Side-chain replacements in a nanobody against 8-oxo-dGTP diphosphatase

The starting design was a 117-residue nanobody (VHH), modelled against one side of an 8-oxo-dGTP diphosphatase from Muribaculaceae. All structures here were computed, and every change in binding reflects how a predictive model judged the interface, with nothing measured.

Target sequence: MKRRKHYNVVAAVVEVDGKVLCMQRGTTRYSYTSHRWEFPGGKVEEGETPEQALHRELLEEMALDVEVHELLATVTHDYPDFTITLTAYRCTALTTAFTMREHASSRWLPWDKLPTLDWCAADKKLISGFSNTPSKL

Starting nanobody: QVQLQESGGGLVQAGGSLRLSCAASGSISSFDIVGWYRQAPGKQRELVAVIFYGKLYYADSVKGRFTISRDNAKNTVYLQMDSLRPEDTAVYYCNAYNSTPNSPSYWGQGTQVTVSS

Backbone model:
């Protein structure tokens, strides 16, 4: 018997020239995240700070290096099979080229166009919180 | 305040080798993340190699050919570039920073690497 998992996840809101990097998941184990959009990032591992995890995940998954700036939002979402606490940081790119090792697609969108994508539920909550926070928003 | 200075660039024949050095004016050991980046004319700047808390990461295009290292006693980061190709032609930049939010990153001024066919 397994207890319901709770993941601590960090996300990078990478802004370049007024546009934000959005990533589309491929097929996932769960229908509610499969082919949905998310910000790049990943799980915080034991012994890491959230910032260390963010840098590591972007380097490993995308060969993308960023400068990490302010915390934008933290949301908690209960999916049917697990709970996620998702913490987003505003980032600027140290590199603008990247490799997609894990994601099916990517887009750069202006902040006001973010709601046009079919986001994972947790990421959708993050976006709702952004509308009143940074100077670009 | 830290200043970074790259050296070791130049013209080299395809298949050849170069070793780039990045000398720091302050202690390089104070940075959690140090790396090499490159930008070819008309292209975006890309990651080449990074030392992240002692772990090494390489762009796919250079794996097996380039080796990043650092020598804290000499306050220097190195990029050994072997089996060079014309596609490696670029200005190479050294960068250092910490993962702390809003910490500044420090860039060198760049060194030109030109690989002739």
């Amino acid at each position: 018997m397994k207890r319901r998992k709770h993941y601590n996840v960090v996300a990078a809101v990478v802004e370049v020239d007024g546009k934000v990097l959005c990533m589309q998941r491929g097929t996932t184990r769960y229908s509610y995240t499969s082919h949905r959009w998310e910000f790049p990032g990943g799980k915080v591992e034991e012994g890491e700070t959230p910032e260390q995890a963010l840098h590591r995940e972007l380097l490993e998954e995308m060969a993308l290096d960023v400068e990490v700036h302010e915390l934008l939002a933290t949301v908690t979402h209960d999916y049917p099979d697990f709970t996620i606490t998702l913490t987003a940081y505003r980032c600027t790119a140290l590199t603008t080229a990247f490799t997609m090792r894990e994601h099916a697609s990517s887009r750069w969108l202006p902040w006001d166009k973010l709601p046009t994508l079919d986001w994972c539920a947790a990421d959708k909550k993050l976006i709702s919180g952004f509308s009143n926070t940074p100077s670009k928003l | 305040q830290v200043q970074l200075q790259e050296s070791g660039g130049g013209l080299v024949q395809a298949g050849g080798s170069l070793r780039l050095s990045c000398a720091a004016s302050g202690s390089i050991s104070s940075f959690d993340i140090v790396g090499w980046y490159r930008q070819a004319p008309g292209k975006q700047r890309e990651l080449v190699a990074v030392i992240f808390y002692g772990k090494l990461y390489y762009a796919d295009s250079v794996k097996g050919r380039f080796t990043i290292s650092r020598d804290n006693a000499k306050n220097t980061v190195y990029l050994q570039m072997d089996s060079l190709r014309p596609e490696d032609t670029a200005v190479y930049y050294c960068n250092a920073y910490n993962s702390t939010p809003n910490s500044p990153s420090y860039w060198g001024q760049g060194t030109q690497v030109t690989v002739s066919s």

Residues are numbered sequentially along each chain, without an antibody numbering scheme. The binder's CDR2 lay along a target helix: F52 rested on the target's Q52, H55, R56 and L59, while the binder's K55 and Y57 reached the target's E60. In CDR3, Y97 hydrogen-bonded to the target's D65, and P101, N102 and S105 met the target strand around E67, V68 and H69. Framework residues Y37, Q44, R45 and W107 covered the target's D65 and its loop from L94 to T96. Each mutant was built on the best design so far, called the reference, and compared with it.

1. With K55R/Y57D, the binder was predicted to bind the target less tightly. The binder's K55 had formed a salt bridge with the target's E60, and Y57 had hydrogen-bonded to that glutamate while lying against the target's L59. The mutant had no reliable pose. An aspartate near E60 could be repelled, but the two replacements were not separated.

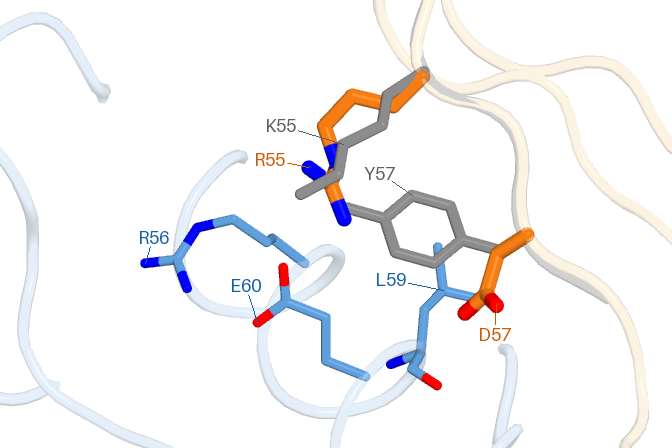
K55R/Y57D laid onto the earlier pose near the target's R56, L59 and E60, with old side chains gray, new ones orange and target residues blue. Throughout, dashed lines are the polar contacts of just the one model drawn; the text follows the consensus of the predictions, so the two can differ.

2. For I33Q/N95M, predicted affinity diminished relative to the reference. The binder's I33 in CDR1 had only grazed the target's H55, and its N95 in CDR3 had grazed the target's L94. The mutant could not be placed with confidence, and such slight contacts did not explain the loss.

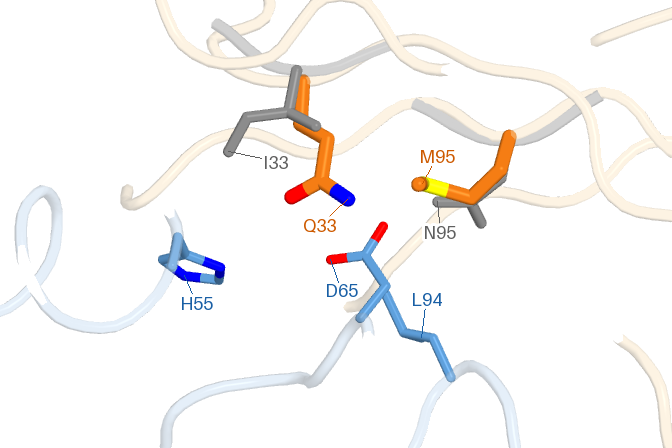
I33Q/N95M superimposed on the earlier pose, with the target's H55, D65 and L94.

3. The predicted affinity conferred by Y53V/Y97R far exceeded that of the reference. In CDR3, Y97 had lain against the target's H55, D65 and L94. Arginine kept the L94 contact, turned the hydrogen bond with D65 into a salt bridge and bonded to the target's V66 backbone. In CDR2, the smaller V53 nearly lost touch with the target's Q52, while the binder's I33 settled against the target's H55. Charge pairing was the likelier source of the gain, although neither replacement was tested alone. Both were carried forward in the new reference.

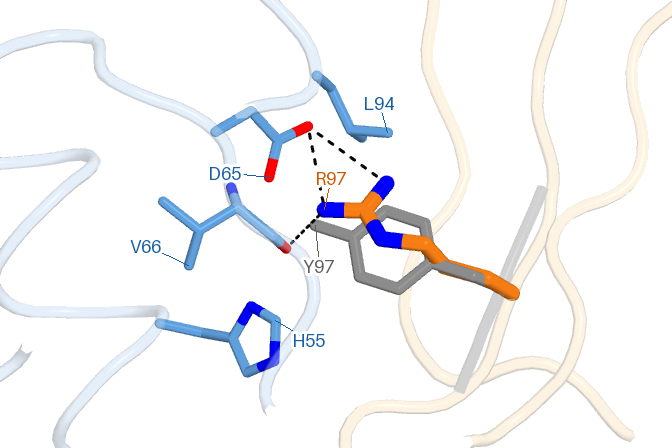
Y97R with the target's H55, D65, V66 and L94.

4. When R97K was put into the binder, predicted affinity held about level. Lysine kept the salt bridge to the target's D65 and the bond to its V66 backbone, gave up packing on L94 and added a salt bridge to E67. Either long, positive side chain therefore seemed to suit this acidic patch. The reference kept R97.

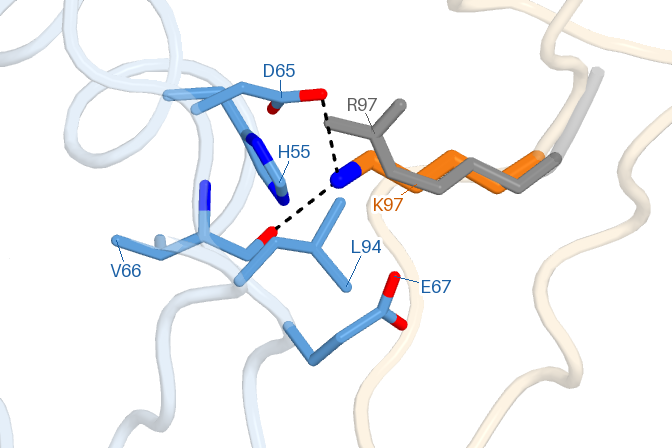
R97K with the target's H55, D65, V66, E67 and L94.

5. The Y57K mutant was predicted to bind the target worse. The tyrosine ring had covered the target's L59 and E60, whereas lysine scarcely reached E60 and formed no salt bridge. The binder's K55 also came close to the target's like-charged R56. Ring packing apparently offered more here than a potential charge partner, and Y57 stayed.

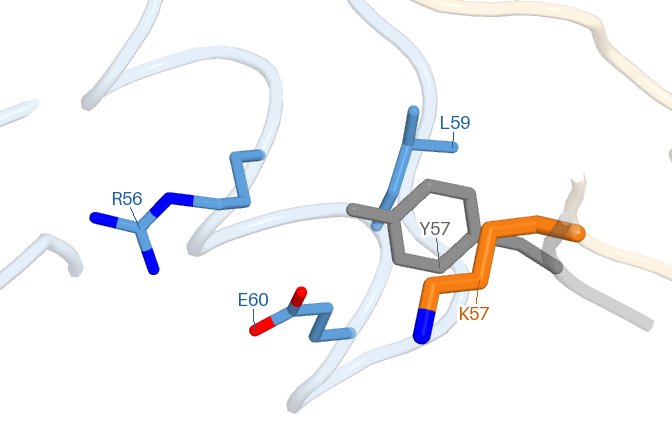
Y57K with the target's R56, L59 and E60.

6. With S105K, the modelled binder held the target about as tightly as before. This CDR3 serine had rested against the target's E67. Lysine formed a salt bridge with that residue and reached the target's L94, but the binder's P101 lost contact with the target's V68. Gains and losses may have cancelled, and the reference was unchanged.

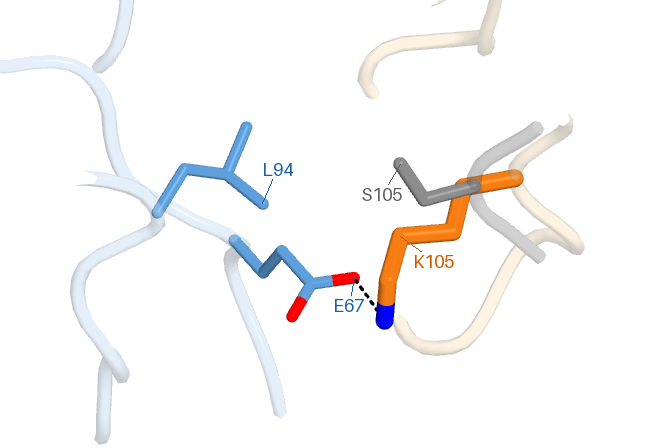
S105K with the target's E67 and L94.

7. For V50F, predicted affinity fell far below that of the reference. V50 in CDR2 had made a compact hydrophobic contact with the target's L59, and with phenylalanine no dependable pose emerged. The ring was probably too bulky for the space, so valine was retained.

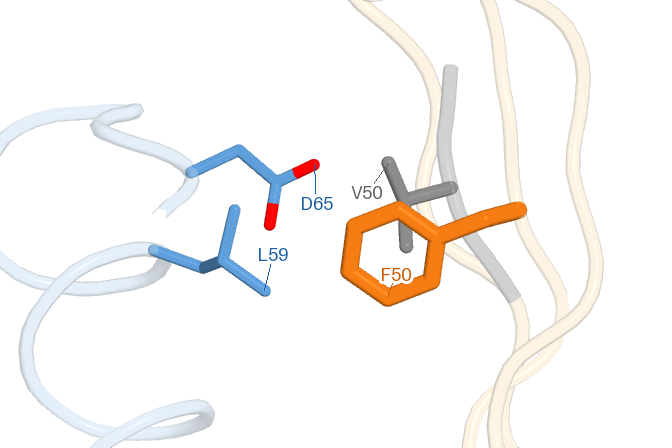
V50F with the target's L59 and D65.

8. The affinity expected from S99D/N102Y trailed that of the reference by a wide margin. In CDR3, S99 had touched the target's H55, while N102 had made a backbone-to-backbone hydrogen bond with the target's V68 and another hydrogen bond to its H69. The mutant's placement was uncertain. Added charge at one position or added bulk at the other could have been responsible.

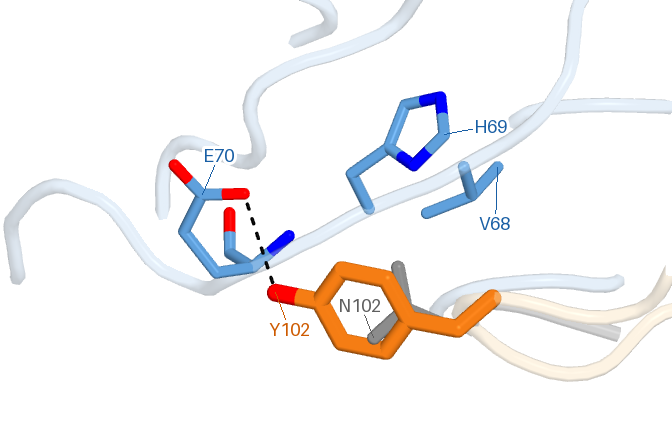
N102Y with the target's V68, H69 and E70.

9. When Y57L/S99D was introduced, computed affinity dropped steeply. The binder gave up the ring that had covered the target's L59 and E60, along with the serine beside its H55, and again no trustworthy pose was found. Sharing S99D with the previous mutant cast suspicion on the aspartate and left the effect of leucine unknown.

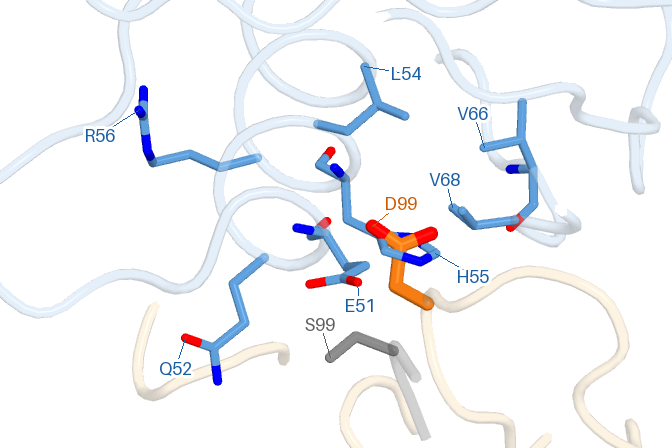
S99D laid onto the earlier pose, near the target's E51, Q52, H55 and V68.

10. The F52R/S99P mutant was expected to bind the target less well. The binder's F52 had spanned the target's Q52, H55, R56 and L59. Arginine gained a salt bridge to the target's E48, but left L59 and sat near the positive R56. The binder's P99 touched the target's Q52 instead of H55, and CDR3 lost its hydrogen bonds to the target's V66 and V68 backbone. Repulsion or a proline-distorted loop might have outweighed the new salt bridge.

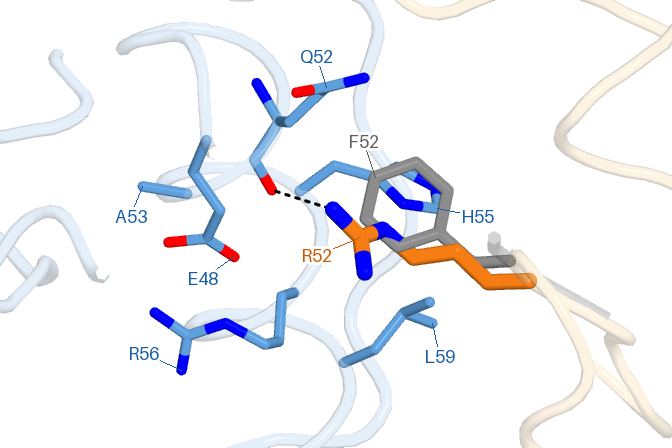
F52R with the target's E48, Q52, H55, R56 and L59.

11. With F52H/L56T, the binder was predicted to bind more tightly. Histidine lay against the same target residues as phenylalanine had, and the binder's position 56 made no steady contact before or after. The binder's V53 gained packing on the target's Q52, while its S99 left the target's H55. A smaller, more polar ring may have suited this largely polar helix face, but the contacts could not assign the credit. Both replacements entered the reference.

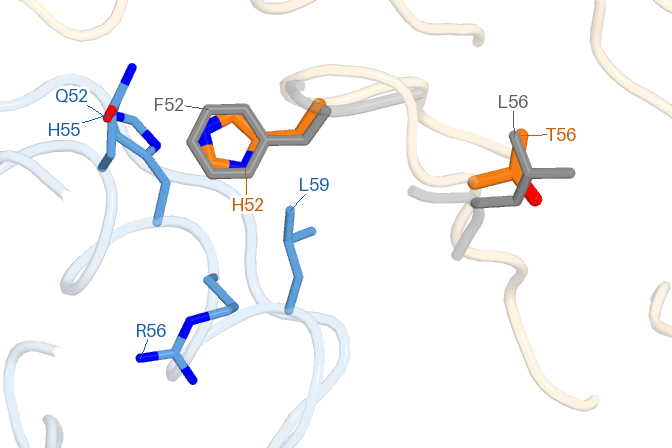
F52H/L56T with the target's Q52, H55, R56 and L59.

12. For S99D alone, predicted affinity was greatly diminished. In the reference, the binder's serine now lay against the target's E51 and Q52, and the aspartate mutant could not be positioned reliably. Repulsion from E51 was a plausible cause. This single replacement could also have accounted for the large losses in mutants 8 and 9, so those said little about N102Y or Y57L.

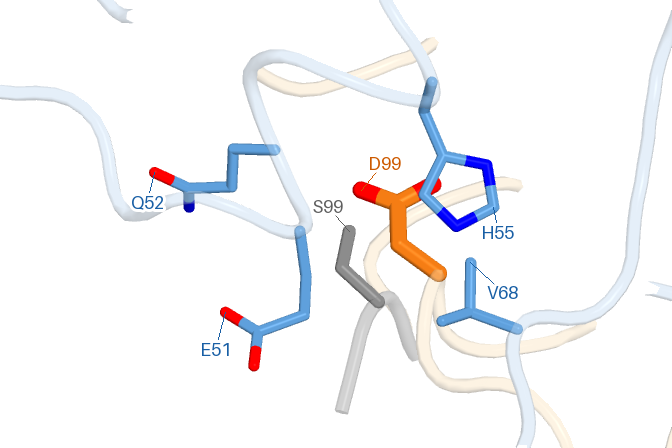
S99D superimposed on the earlier pose, with the target's E51, Q52, H55 and V68.

13. The modelled affinity conferred by V50M/R97F fell well short of the reference's. A longer side chain replaced the valine against the target's L59, and phenylalanine could supply neither arginine's salt bridge to the target's D65 nor its bond to the V66 backbone. No convincing pose resulted. Crowding and lost charge pairing both fitted earlier results, and their shares could not be separated.

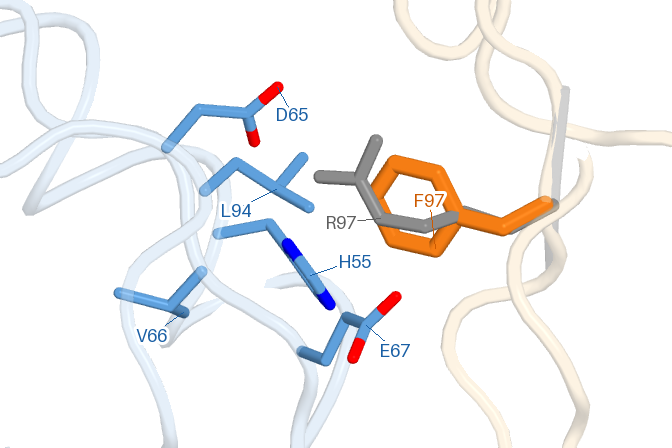
R97F laid onto the earlier pose, with the target's H55, D65, V66, E67 and L94.

14. When P101S was put into CDR3, predicted affinity rose. Proline had touched the target's E51, V68 and H69, and serine kept only the latter two. In CDR2, V50 and H52 lost contact with the target's L59, and Y57 with its E60. The contacts therefore did not explain the gain, though removing proline's backbone constraint may have let the loop settle more comfortably. This mutant became the reference.

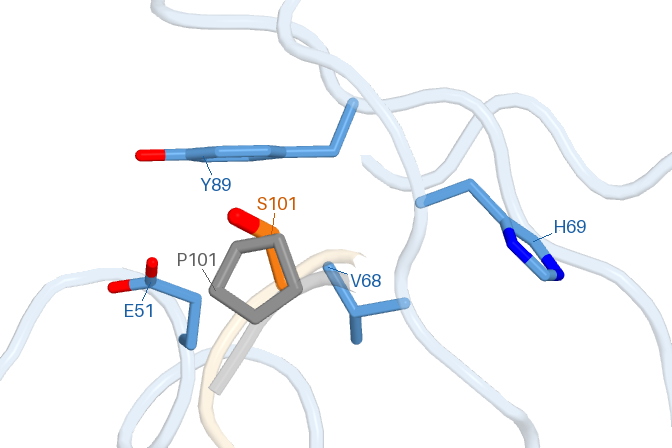
P101S with the target's E51, V68, H69 and Y89.

15. The S105Y mutant bound the target worse in the prediction. The binder's serine had hydrogen-bonded to the target's E67, whereas tyrosine only leaned on E67 and L94. Since lysine, with its salt bridge, had been tolerated, a polar interaction with E67 seemed more useful than extra surface. S105 stayed.

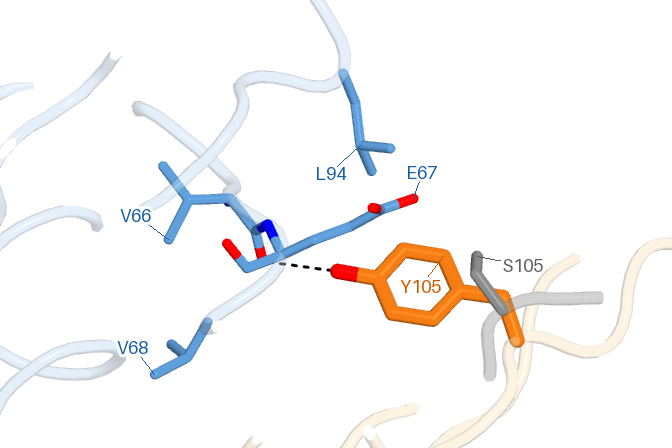
S105Y with the target's V66, E67, V68 and L94.

16. With S101Y, the binder was computed to bind less tightly. Tyrosine kept the serine's contacts with the target's V68 and H69, extended to its E51, E70 and Y89, and made a backbone hydrogen bond to E51. The added contacts did not explain the loss. As with proline, something larger than serine may have hindered the fit of the loop.

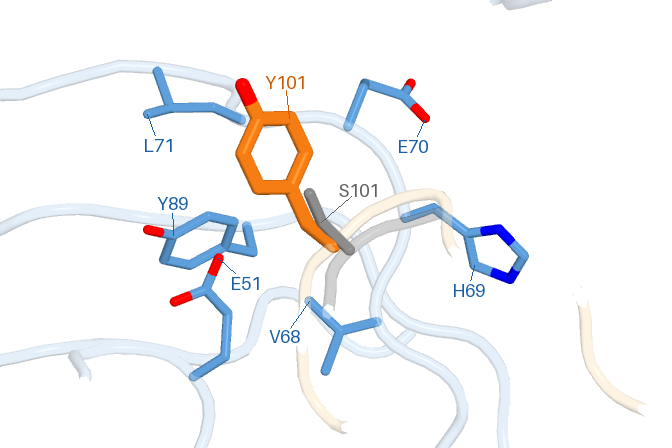
S101Y with the target's E51, V68, H69, E70 and Y89.

17. For D32A/S105N, expected affinity was sharply reduced. Alanine lost the faint contact between the binder's D32 in CDR1 and the target's Q52, while asparagine preserved the hydrogen bond to the target's E67 but not the packing. The binder's S101 gained hydrogen bonds, yet its R45 and R97 lost theirs to the target's L94 and V66 backbone. The interface seemed to have shifted, and either replacement could have caused it.

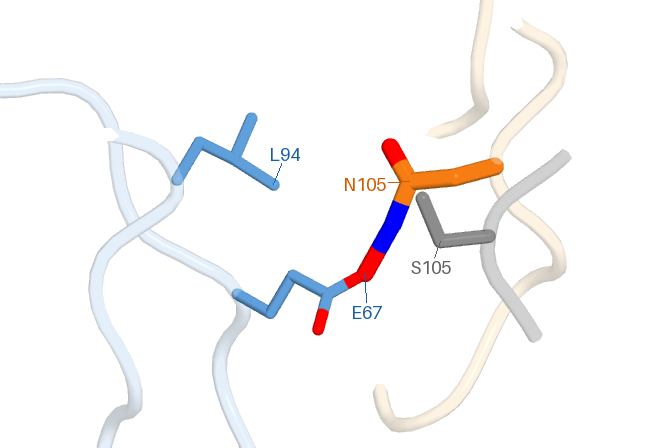
S105N with the target's E67 and L94.

18. The predicted affinity conferred by V53A/Y57D trailed that of the reference. Alanine lost the valine's contact with the target's Q52, and aspartate hardly reached the L59 that tyrosine had covered. The binder's H52 moved onto the target's L59 and away from its Q52 and H55. Shortening both side chains probably loosened CDR2 from the helix, and neither replacement was kept.

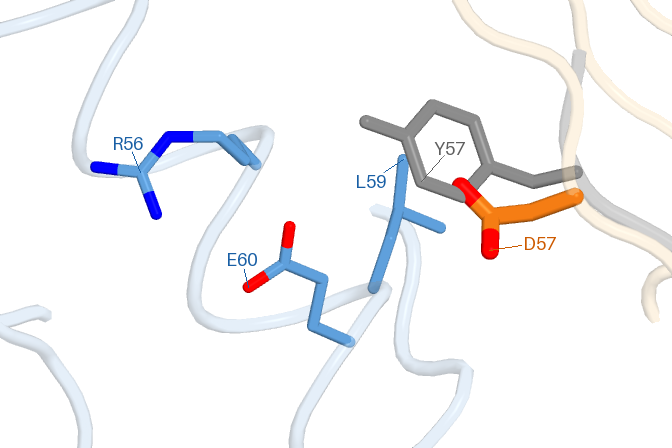
Y57D with the target's R56, L59 and E60.

The best design overall was mutant 14, which carried F52H/Y53V/L56T/Y97R/P101S relative to the start. It was predicted to bind far better than the starting nanobody, with moderate confidence in the modelled interface.

Final nanobody: QVQLQESGGGLVQAGGSLRLSCAASGSISSFDIVGWYRQAPGKQRELVAVIHVGKTYYADSVKGRFTISRDNAKNTVYLQMDSLRPEDTAVYYCNARNSTSNSPSYWGQGTQVTVSS

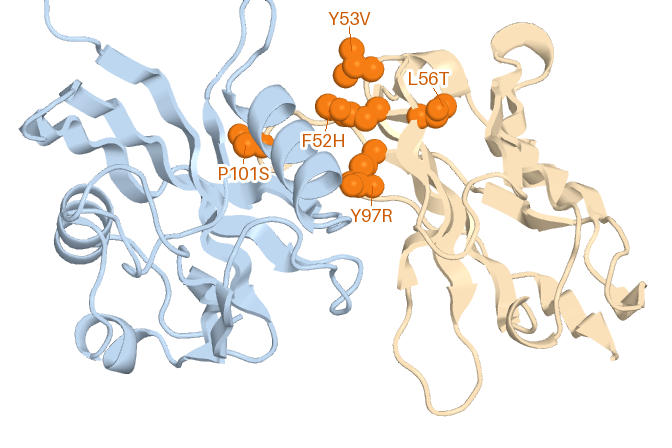
The whole final complex, with the target pale blue, the binder pale orange and side chains that differ from the start as orange spheres.

The predictions favored a long, positive side chain, arginine or lysine, at binder position 97, paired with the target's D65 and bonded to its V66 backbone. Along the adjoining target strand they favored small, polar CDR3 residues: serine at 101 against V68 and H69, and serine at 105 bonded to E67, where lysine also served. The binder's N102 kept its backbone bond to the target's V68.

On the target helix, the preferred binder had histidine at 52 and valine at 53 beside the target's Q52, lysine at 55 paired with E60, and tyrosine at 57 over L59. Its framework remained part of the interface, with Y37, Q44, R45 and W107 around the target's D65 and L94 to T96, and the binder's D60 paired with the target's R101.

The predictions most strongly disfavored aspartate at binder position 99 and a bulky ring at 50. They also argued against lysine at 57 and tyrosine at 101 or 105. Extra contacts alone did not secure a predicted gain, and designs that lost hydrogen bonds to the backbone of the target's V66 and V68 strand fared poorly.